Biochemist: A tyrosine on one of the target's helices sits in the middle of this site. The target is a PadR-family transcription regulator domain from Erythrobacter sp. YT30: MRKGVVELCVLALLDDGPAYGYQIAQRLALHPSLSMKESTLYLLLARLQKEGLVAVEMRASERGPKRRYFSLNADGRARLKGMASFWGEMREDVGAVIGGETS

The starting binder is a nanobody, numbered sequentially: EVQLVESGGGLVQPGGSLRLSCAASGFTFSSYIIAWFRQAPGKEREFVAESFGEGVALYGASVVGRFTMSRDDSKNTVYLQMNSLRAEDTAVYYCAAGRFPPSEDDFKYWGQGTLVTVSS

Backbone model:
């Protein structure tokens, strides 16, 4: 149900700059309906790289161990723009079906 | 005792292919990230690829699209298929194992390394 929505959110988070998996998971967890296990997030990020939307780099964080930083490339930004553009329409359509007709 | 043993290194021409293996003993690698790193003379160790579980891999930017990881659970072995090799791929390749989820970049177990030379 939330696969496409979480993908949109992950792309949006990476638009702010490179981030590693724990940072992404923490930011998603601020919104409980978007929260996901790090293992599931790892699968999503691997799929995004396979689709050519993100790049992976091993970087030292400030005063911490090296981490896998994910960053959004040009194709990833295009995907984000397309998904965000469609989101408003989808949100209204879903709302009409479940809230406007049955509640 | 945990051991990782790399094999499959050698001399190959640019544009060629080579397949590396990493055999693990002393643990079931299903609970670990298994990774490949490489180090060329005079350079820092570079992340190449990693895998956790079947069909899931992440690749360093310098190798994405050219290298593929796979695994054989019955042999406790991971593979790195290297295609379209370039002179800059010349390095000693190391297999490493670390905890999942990757909250720290701390690979505790390392193999001895296998040399890959891409002649130019």
């Amino acid at each position: 149900m939330r696969k496409g929505v979480v993908e949109l959110c992950v792309l949006a988070l990476l638009d702010d700059g490179p981030a590693y998996g724990y940072q992404i998971a923490q930011r998603l967890a601020l919104h409980p309906s978007l929260s996901m296990k790090e293992s599931t997030l790892y699968l999503l990020l691997a799929r995004l790289q396979k689709e050519g939307l993100v790049a992976v780099e091993m970087r030292a964080s400030e005063r911490g161990p090296k981490r896998r930083y994910f960053s959004l490339n040009a194709d990833g930004r295009a995907r984000l723009k397309g998904m965000a553009s469609f989101w408003g329409e989808m949100r209204e359509d879903v709302g009409a079906v479940i809230g406007g007709e049955t509640s | 005792e945990v051991q990782l043993v790399e094999s499959g290194g050698g001399l190959v021409q640019p544009g060629g292919s080579l397949r590396l293996s990493c055999a693990a003993s002393g643990f079931t690698f299903s609970s670990y990230i298994i990774a490949w790193f490489r180090q060329a003379p005079g350079k820092e160790r570079e992340f190449v690829a990693e895998s956790f579980g079947e069909g899931v891999a992440l690749y360093g930017a310098s190798v994405v699209g050219r290298f593929t990881m796979s695994r054989d659970d019955s042999k406790n072995t991971v593979y790195l298929q290297m295609n379209s090799l370039r002179a800059e791929d010349t390095a000693v390749y190391y297999c490493a194992a670390g905890r999942f989820p990757p909250s720290e970049d701390d690979f505790k177990y390392w193999g001895q390394g296998t040399l890959v030379t891409v002649s130019s």

What meets that tyrosine?

Structural biologist: The target's Y42 touches binder E50 and L58 in CDR2, and F100 and P102 in CDR3. All the structures here, and the effects of every change, are computed rather than measured.

Biochemist: In CDR3, P101 touches target E38, while D105 rests on target M58 and K66, sharing a backbone hydrogen bond with K66. Could P101L with D105E boost binding?

Structural biologist: No, predicted binding falls sharply, and no reliable pose emerges. Losing proline's rigidity or lengthening the acid might unsettle the loop.

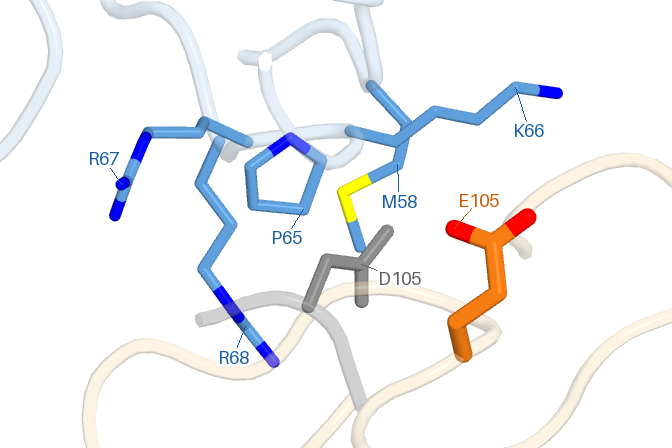
D105E overlaid on the template's pose near target M58 and K66, with old side chains gray, new ones orange and target residues blue. Dashes in these pictures mark polar contacts in a single prediction; the text counts only contacts that most of the models share.

Biochemist: Binder L58 lies against target Y42, A46 and F70, and Y59's backbone hydrogen-bonds to target Q49. With L58I and Y59I, which way would binding move?

Structural biologist: Probably nowhere, so the template stays. I58 adds target V56, and I59 keeps the bond, which needs no particular side chain. Framework E44 loses its salt bridge to target K66.

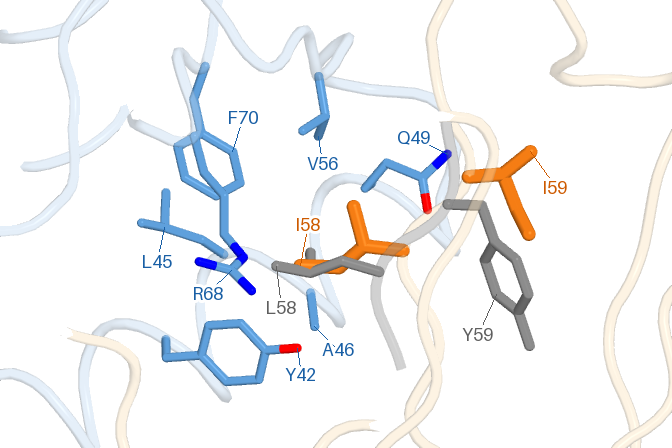
L58I and Y59I beside target Y42, A46, Q49 and F70.

Biochemist: A57 in CDR2 only grazes target A46 and Q49. Would A57T hurt the grip?

Structural biologist: Yes, the predicted grip weakens and the pose becomes uncertain. A branched side chain may suit this spot poorly, though the contacts don't show why.

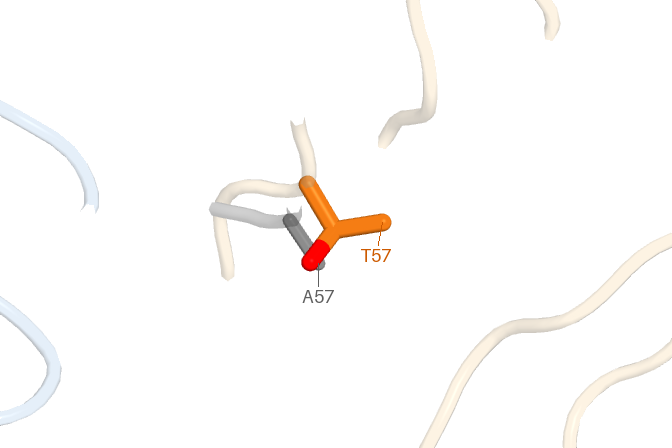
A57T, with no target residue near enough to draw.

Biochemist: E104 in CDR3 just brushes target P65 and R67. Does E104Y reduce affinity?

Structural biologist: No, it raises predicted affinity, and this mutant becomes the template. Y104 settles against both residues, probably because a flat ring covers proline and arginine's long stem better than a carboxylate does.

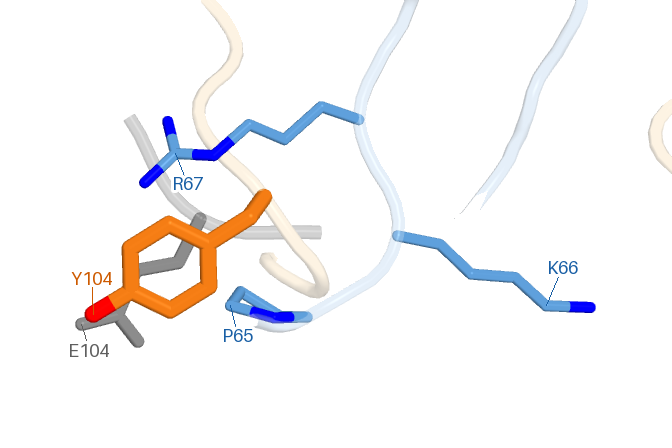
E104Y next to target P65 and R67.

Biochemist: Binder P102 sits against target Y42 and R68, Y104 against P65 and R67, and K108 has no lasting contact. Could P102D, Y104E and K108E boost binding?

Structural biologist: No, they likely reduce it greatly. D102 shifts to target Y20 and Y22 and bonds to R68's backbone, E104 merely skims M58 and K66, and E108 stays free. Trading two rings for acids probably costs packing, despite new contacts elsewhere.

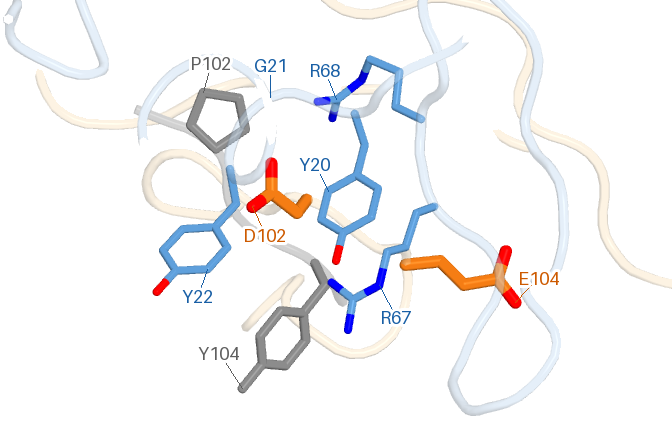
P102D and Y104E near target Y20, Y22 and R68, with the old binder overlaid on the new pose.

Biochemist: I33 in CDR1 grazes target Y42, Y104 still covers P65 and R67, and D105 now only brushes K66. Where would I33V, Y104N and D105N take binding?

Structural biologist: Downward, most likely. V33 and N105 have no stable contact, and N104 hardly reaches target P65 and K66. That fits a need for bulk at 104, although the other changes may contribute.

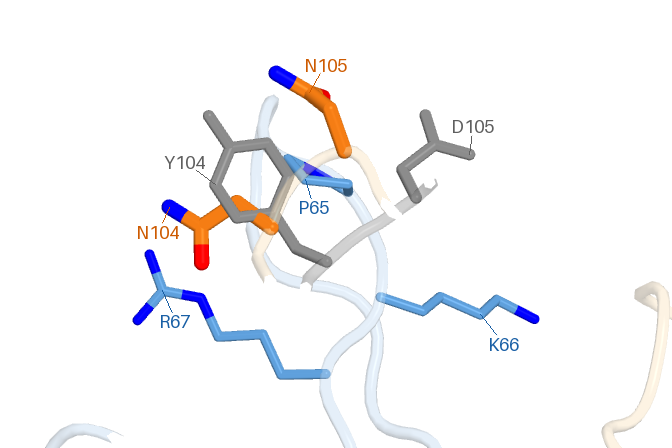
Y104N and D105N beside target P65, K66 and R67.

Biochemist: Would Y104M alone, replacing that ring on target P65 and R67, hurt the grip?

Structural biologist: No, predicted binding holds steady, and the template keeps tyrosine. M104 still leans on P65, suggesting that a sizeable nonpolar surface is enough in this pose.

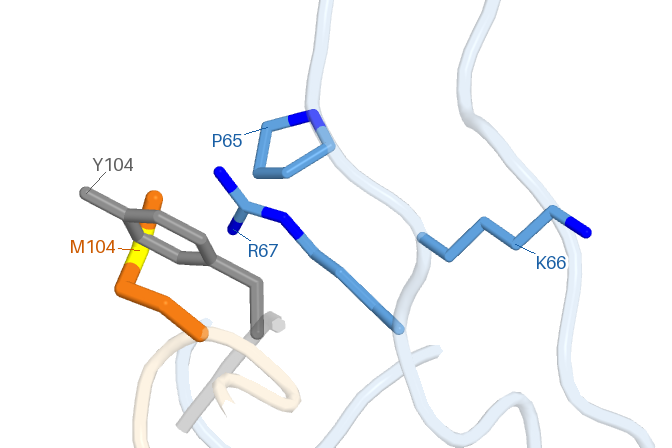
Y104M near target P65 and R67.

Biochemist: The binder's V56 touches target L43, F100 lies on S39 and Y42, and S103 now has no steady partner. Do V56T, F100I and S103R reduce affinity?

Structural biologist: Yes, predicted affinity drops steeply, with no dependable pose. Adding a hydroxyl beside leucine, removing an aromatic ring or introducing a long cation could each be responsible.

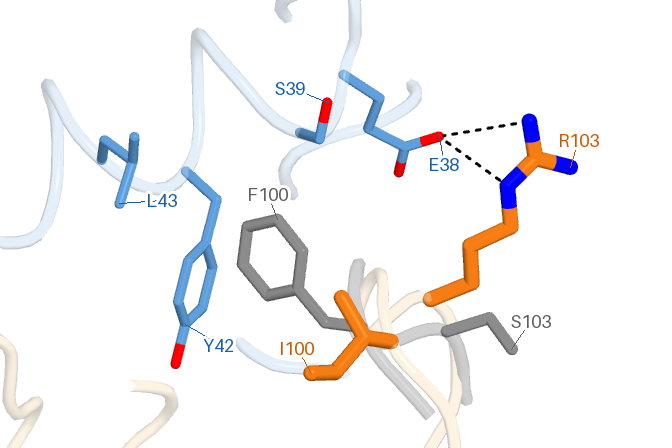
S103R and F100I near target E38, S39 and Y42.

Biochemist: Binder E50 hydrogen-bonds to target Y42 and forms a salt bridge with R68. Could E50Q boost binding?

Structural biologist: No, it likely reduces it. Q50 hydrogen-bonds to R68, but the salt bridge and the Y42 bond disappear, and neighboring contacts rearrange. Glutamine is nearly the same shape, so the charge probably matters.

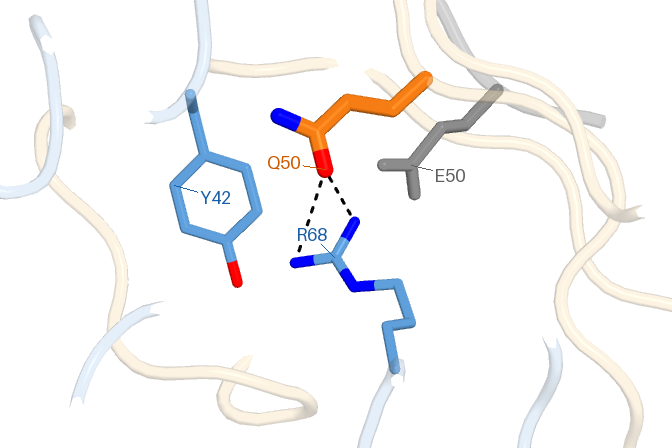
E50Q with target Y42 and R68.

Biochemist: F52 in CDR2 has no consistent contact, Y59's backbone holds target Q49, and Y104 covers P65 and R67. If the template acquires F52A, Y59I and Y104W, where does binding go?

Structural biologist: Upward, most likely, and all three carry forward. A52 meets target Y42, I59 keeps its bond, and W104 rests on P65. Framework F37 gains target M58, and A61 forms a backbone bond with target V56. A smaller residue at 52 may allow closer seating, but no change can take sole credit.

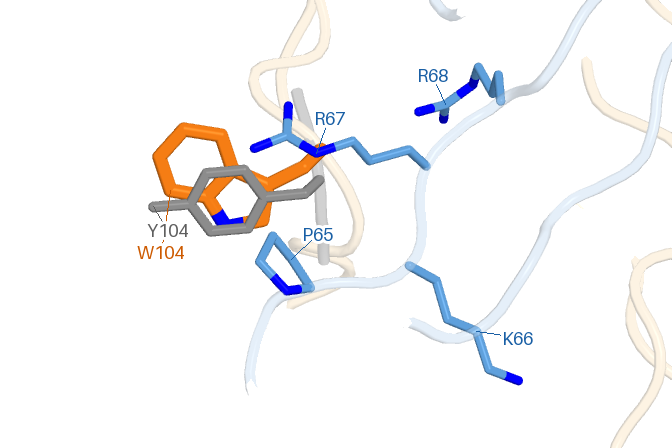
Y104W near target P65 and R67.

Biochemist: G53 in CDR2 has no steady partner, while L58 touches target Y42, A46, Q49, V56 and F70. Would G53L with L58I hurt the grip?

Structural biologist: No, they are expected to improve it, and both join the template. L53 reaches target L43, and I58 keeps everything except Q49. The new leucine pairing is a plausible cause, since L58I was part of a neutral mutant earlier.

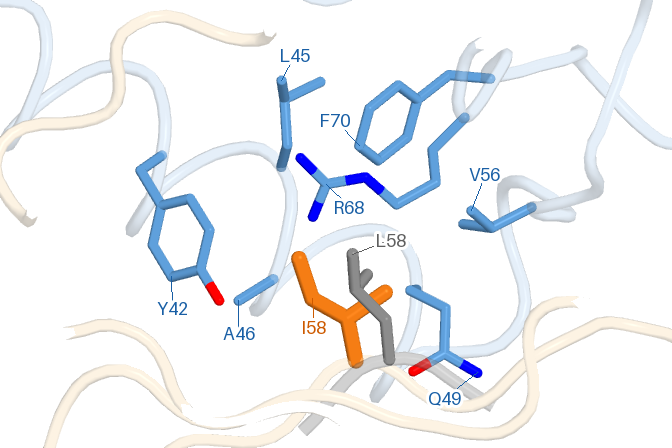
L58I among target Y42, A46, V56 and F70.

Biochemist: D106 in CDR3 makes no lasting contact. Does D106E reduce affinity?

Structural biologist: No, predicted affinity stays level, and the template stands. The longer acid finds no partner either.

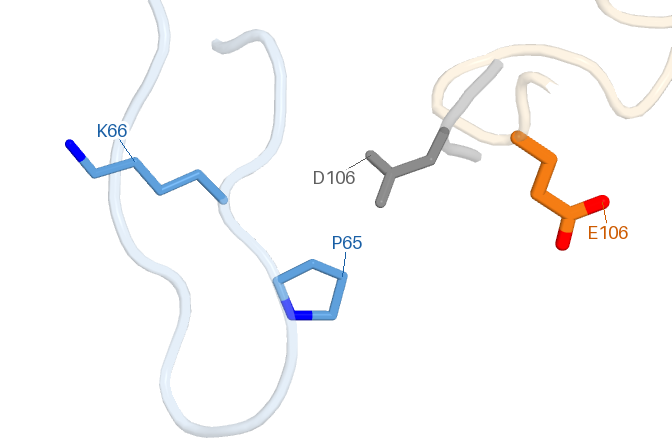
D106E near target P65 and K66.

Biochemist: Binder E50 still engages target Y42 and R68, and D106 remains free. Could E50V with D106I boost binding?

Structural biologist: No, modelled binding drops heavily, leaving no trustworthy pose. Valine can make neither the hydrogen bond nor the salt bridge, so after E50Q it is the likelier culprit.

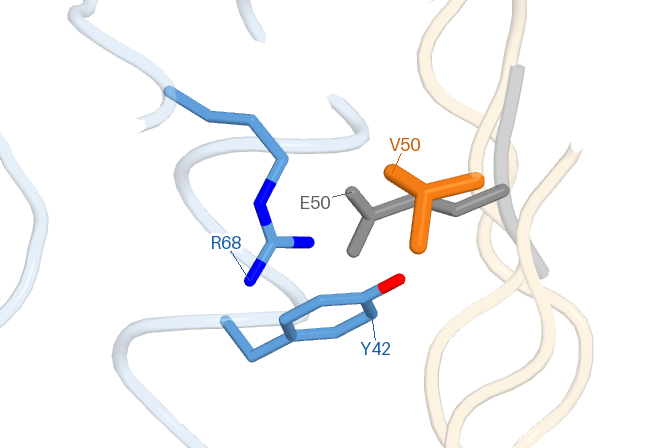
E50V overlaid on the template's pose beside target Y42 and R68.

Biochemist: Binder A52 touches target Y42, I58 contacts Y42, A46, V56 and F70, and I59's backbone bonds to Q49. Which way do A52L, I58G and I59Y move binding?

Structural biologist: Far downward, most likely, and the pose is unresolved. Glycine would leave that hydrophobic patch bare, and leucine might crowd Y42. Tyrosine at 59 is less suspect, since earlier templates carry it.

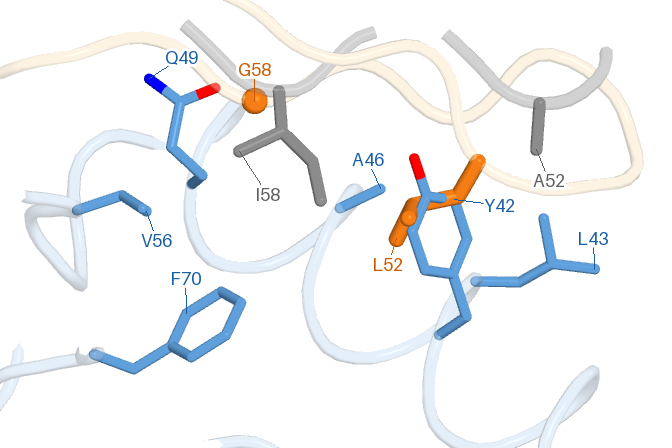
I58G and A52L overlaid on the template's pose near target Y42, A46 and F70.

Biochemist: Binder I33 now rests on target Y42. W104 sits differently in this template, among target G21, Y22, E38, L41, Y42 and L45, hydrogen-bonding to E38. Would I33F with W104F hurt the grip?

Structural biologist: Yes, the predicted grip weakens severely. F104 retains only G21 and Y42, adding a backbone bond to R68. F33 touches Y42 and R68, while binder E50 stops packing against Y42. Phenylalanine lacks tryptophan's breadth and ring NH, which may explain it, though F33 could also disturb the fit.

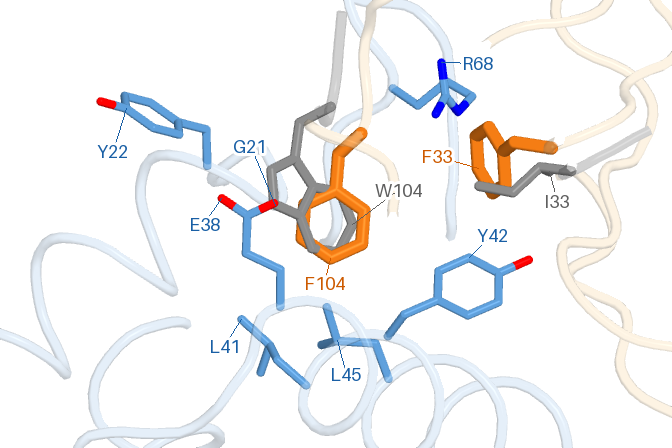
W104F and I33F near target Y22, E38, Y42 and R68.

Biochemist: Binder P102 lies against target E38 and Y42, and D105 skims R67 and R68. Do P102T and D105S reduce affinity?

Structural biologist: Yes, predicted affinity falls a long way, without a credible pose. Proline may hold CDR3 in shape, and the acid may suit those arginines, but I can't separate the effects.

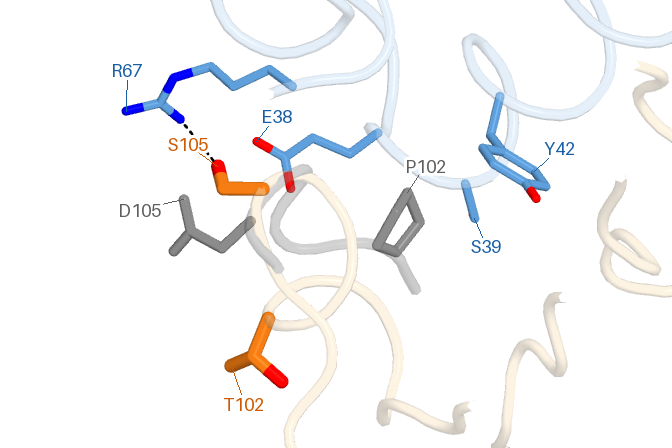
D105S and P102T near target E38, Y42 and R67.

Biochemist: Binder I58 covers target Y42, A46, V56 and F70, while D106 has no regular partner. Could I58L with D106Y boost binding?

Structural biologist: No, it likely stays level, so the template is unchanged. L58 touches target Q49, V56 and F70, Y106 stays free, and binder L53 loses target L43. Either isomer seems to serve at 58, and the L43 contact may matter less than it first appears.

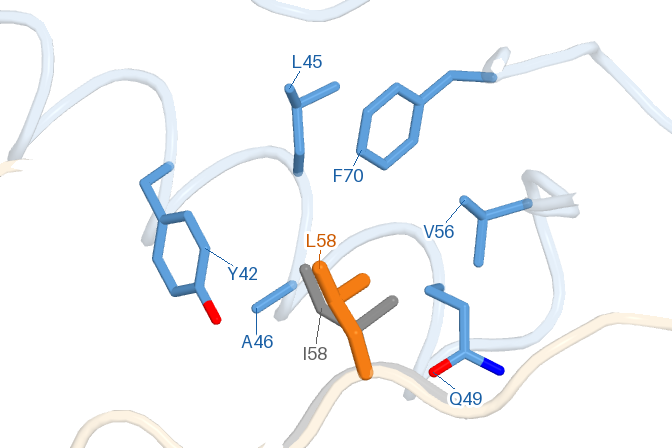
I58L beside target Q49, V56 and F70.

Biochemist: S51 in CDR2 grazes target Y42, and F107 in CDR3 leans on R68. With S51R and F107W, where would binding go?

Structural biologist: Probably nowhere, and neither is kept. R51 still only grazes Y42, and W107 stays on R68. Binder A52 loses Y42, L53 and V56 leave L43, and that valine moves to target A46 and K50. The shifts may roughly cancel.

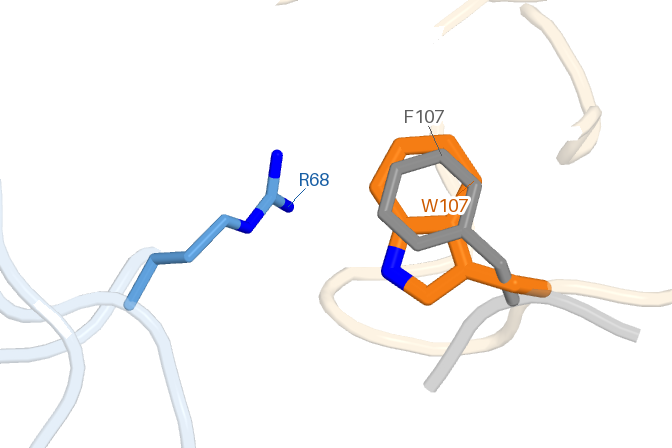
F107W against target R68.

Biochemist: Which design comes out best overall?

Structural biologist: The one carrying F52A, G53L, L58I, Y59I and E104W. It has a confident modelled interface and is predicted to bind far better than the start: EVQLVESGGGLVQPGGSLRLSCAASGFTFSSYIIAWFRQAPGKEREFVAESALEGVAIIGASVVGRFTMSRDDSKNTVYLQMNSLRAEDTAVYYCAAGRFPPSWDDFKYWGQGTLVTVSS

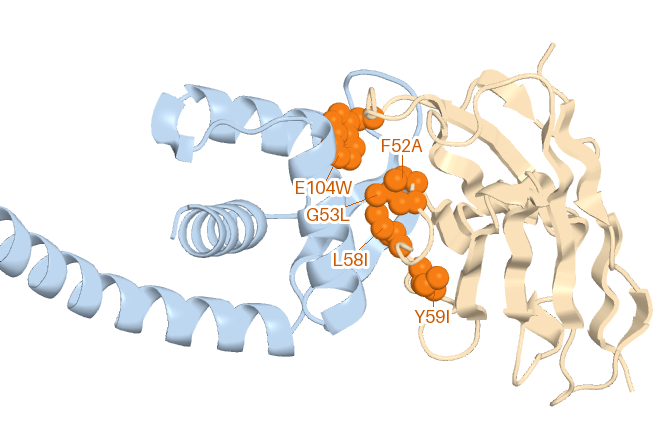
The final complex, with the target pale blue, the binder pale orange and side chains differing from the start as orange spheres.

Biochemist: So what does this target want from a binder?

Structural biologist: The predictions favor surrounding target Y42 with nonpolar side chains, here binder I33, A52, I58, F100 and P102, while glutamate at 50 hydrogen-bonds to it and pairs with target R68. Position 58 suits leucine or isoleucine. Position 104 favors a large, mostly nonpolar residue, with tryptophan finally fitting between target Y22, L41 and L45 and bonding to E38. Binder 59 contributes through its backbone, 107 accepts phenylalanine or tryptophan, and 106 tolerates glutamate or tyrosine.

The clearest things to avoid are neutralizing binder E50, putting threonine at 57 and returning to an acid at 104. Replacing the CDR3 prolines, F100 or D105, stripping the side chain from 58, or shrinking W104 to phenylalanine also looks risky in the predictions, though that evidence comes only from combined changes.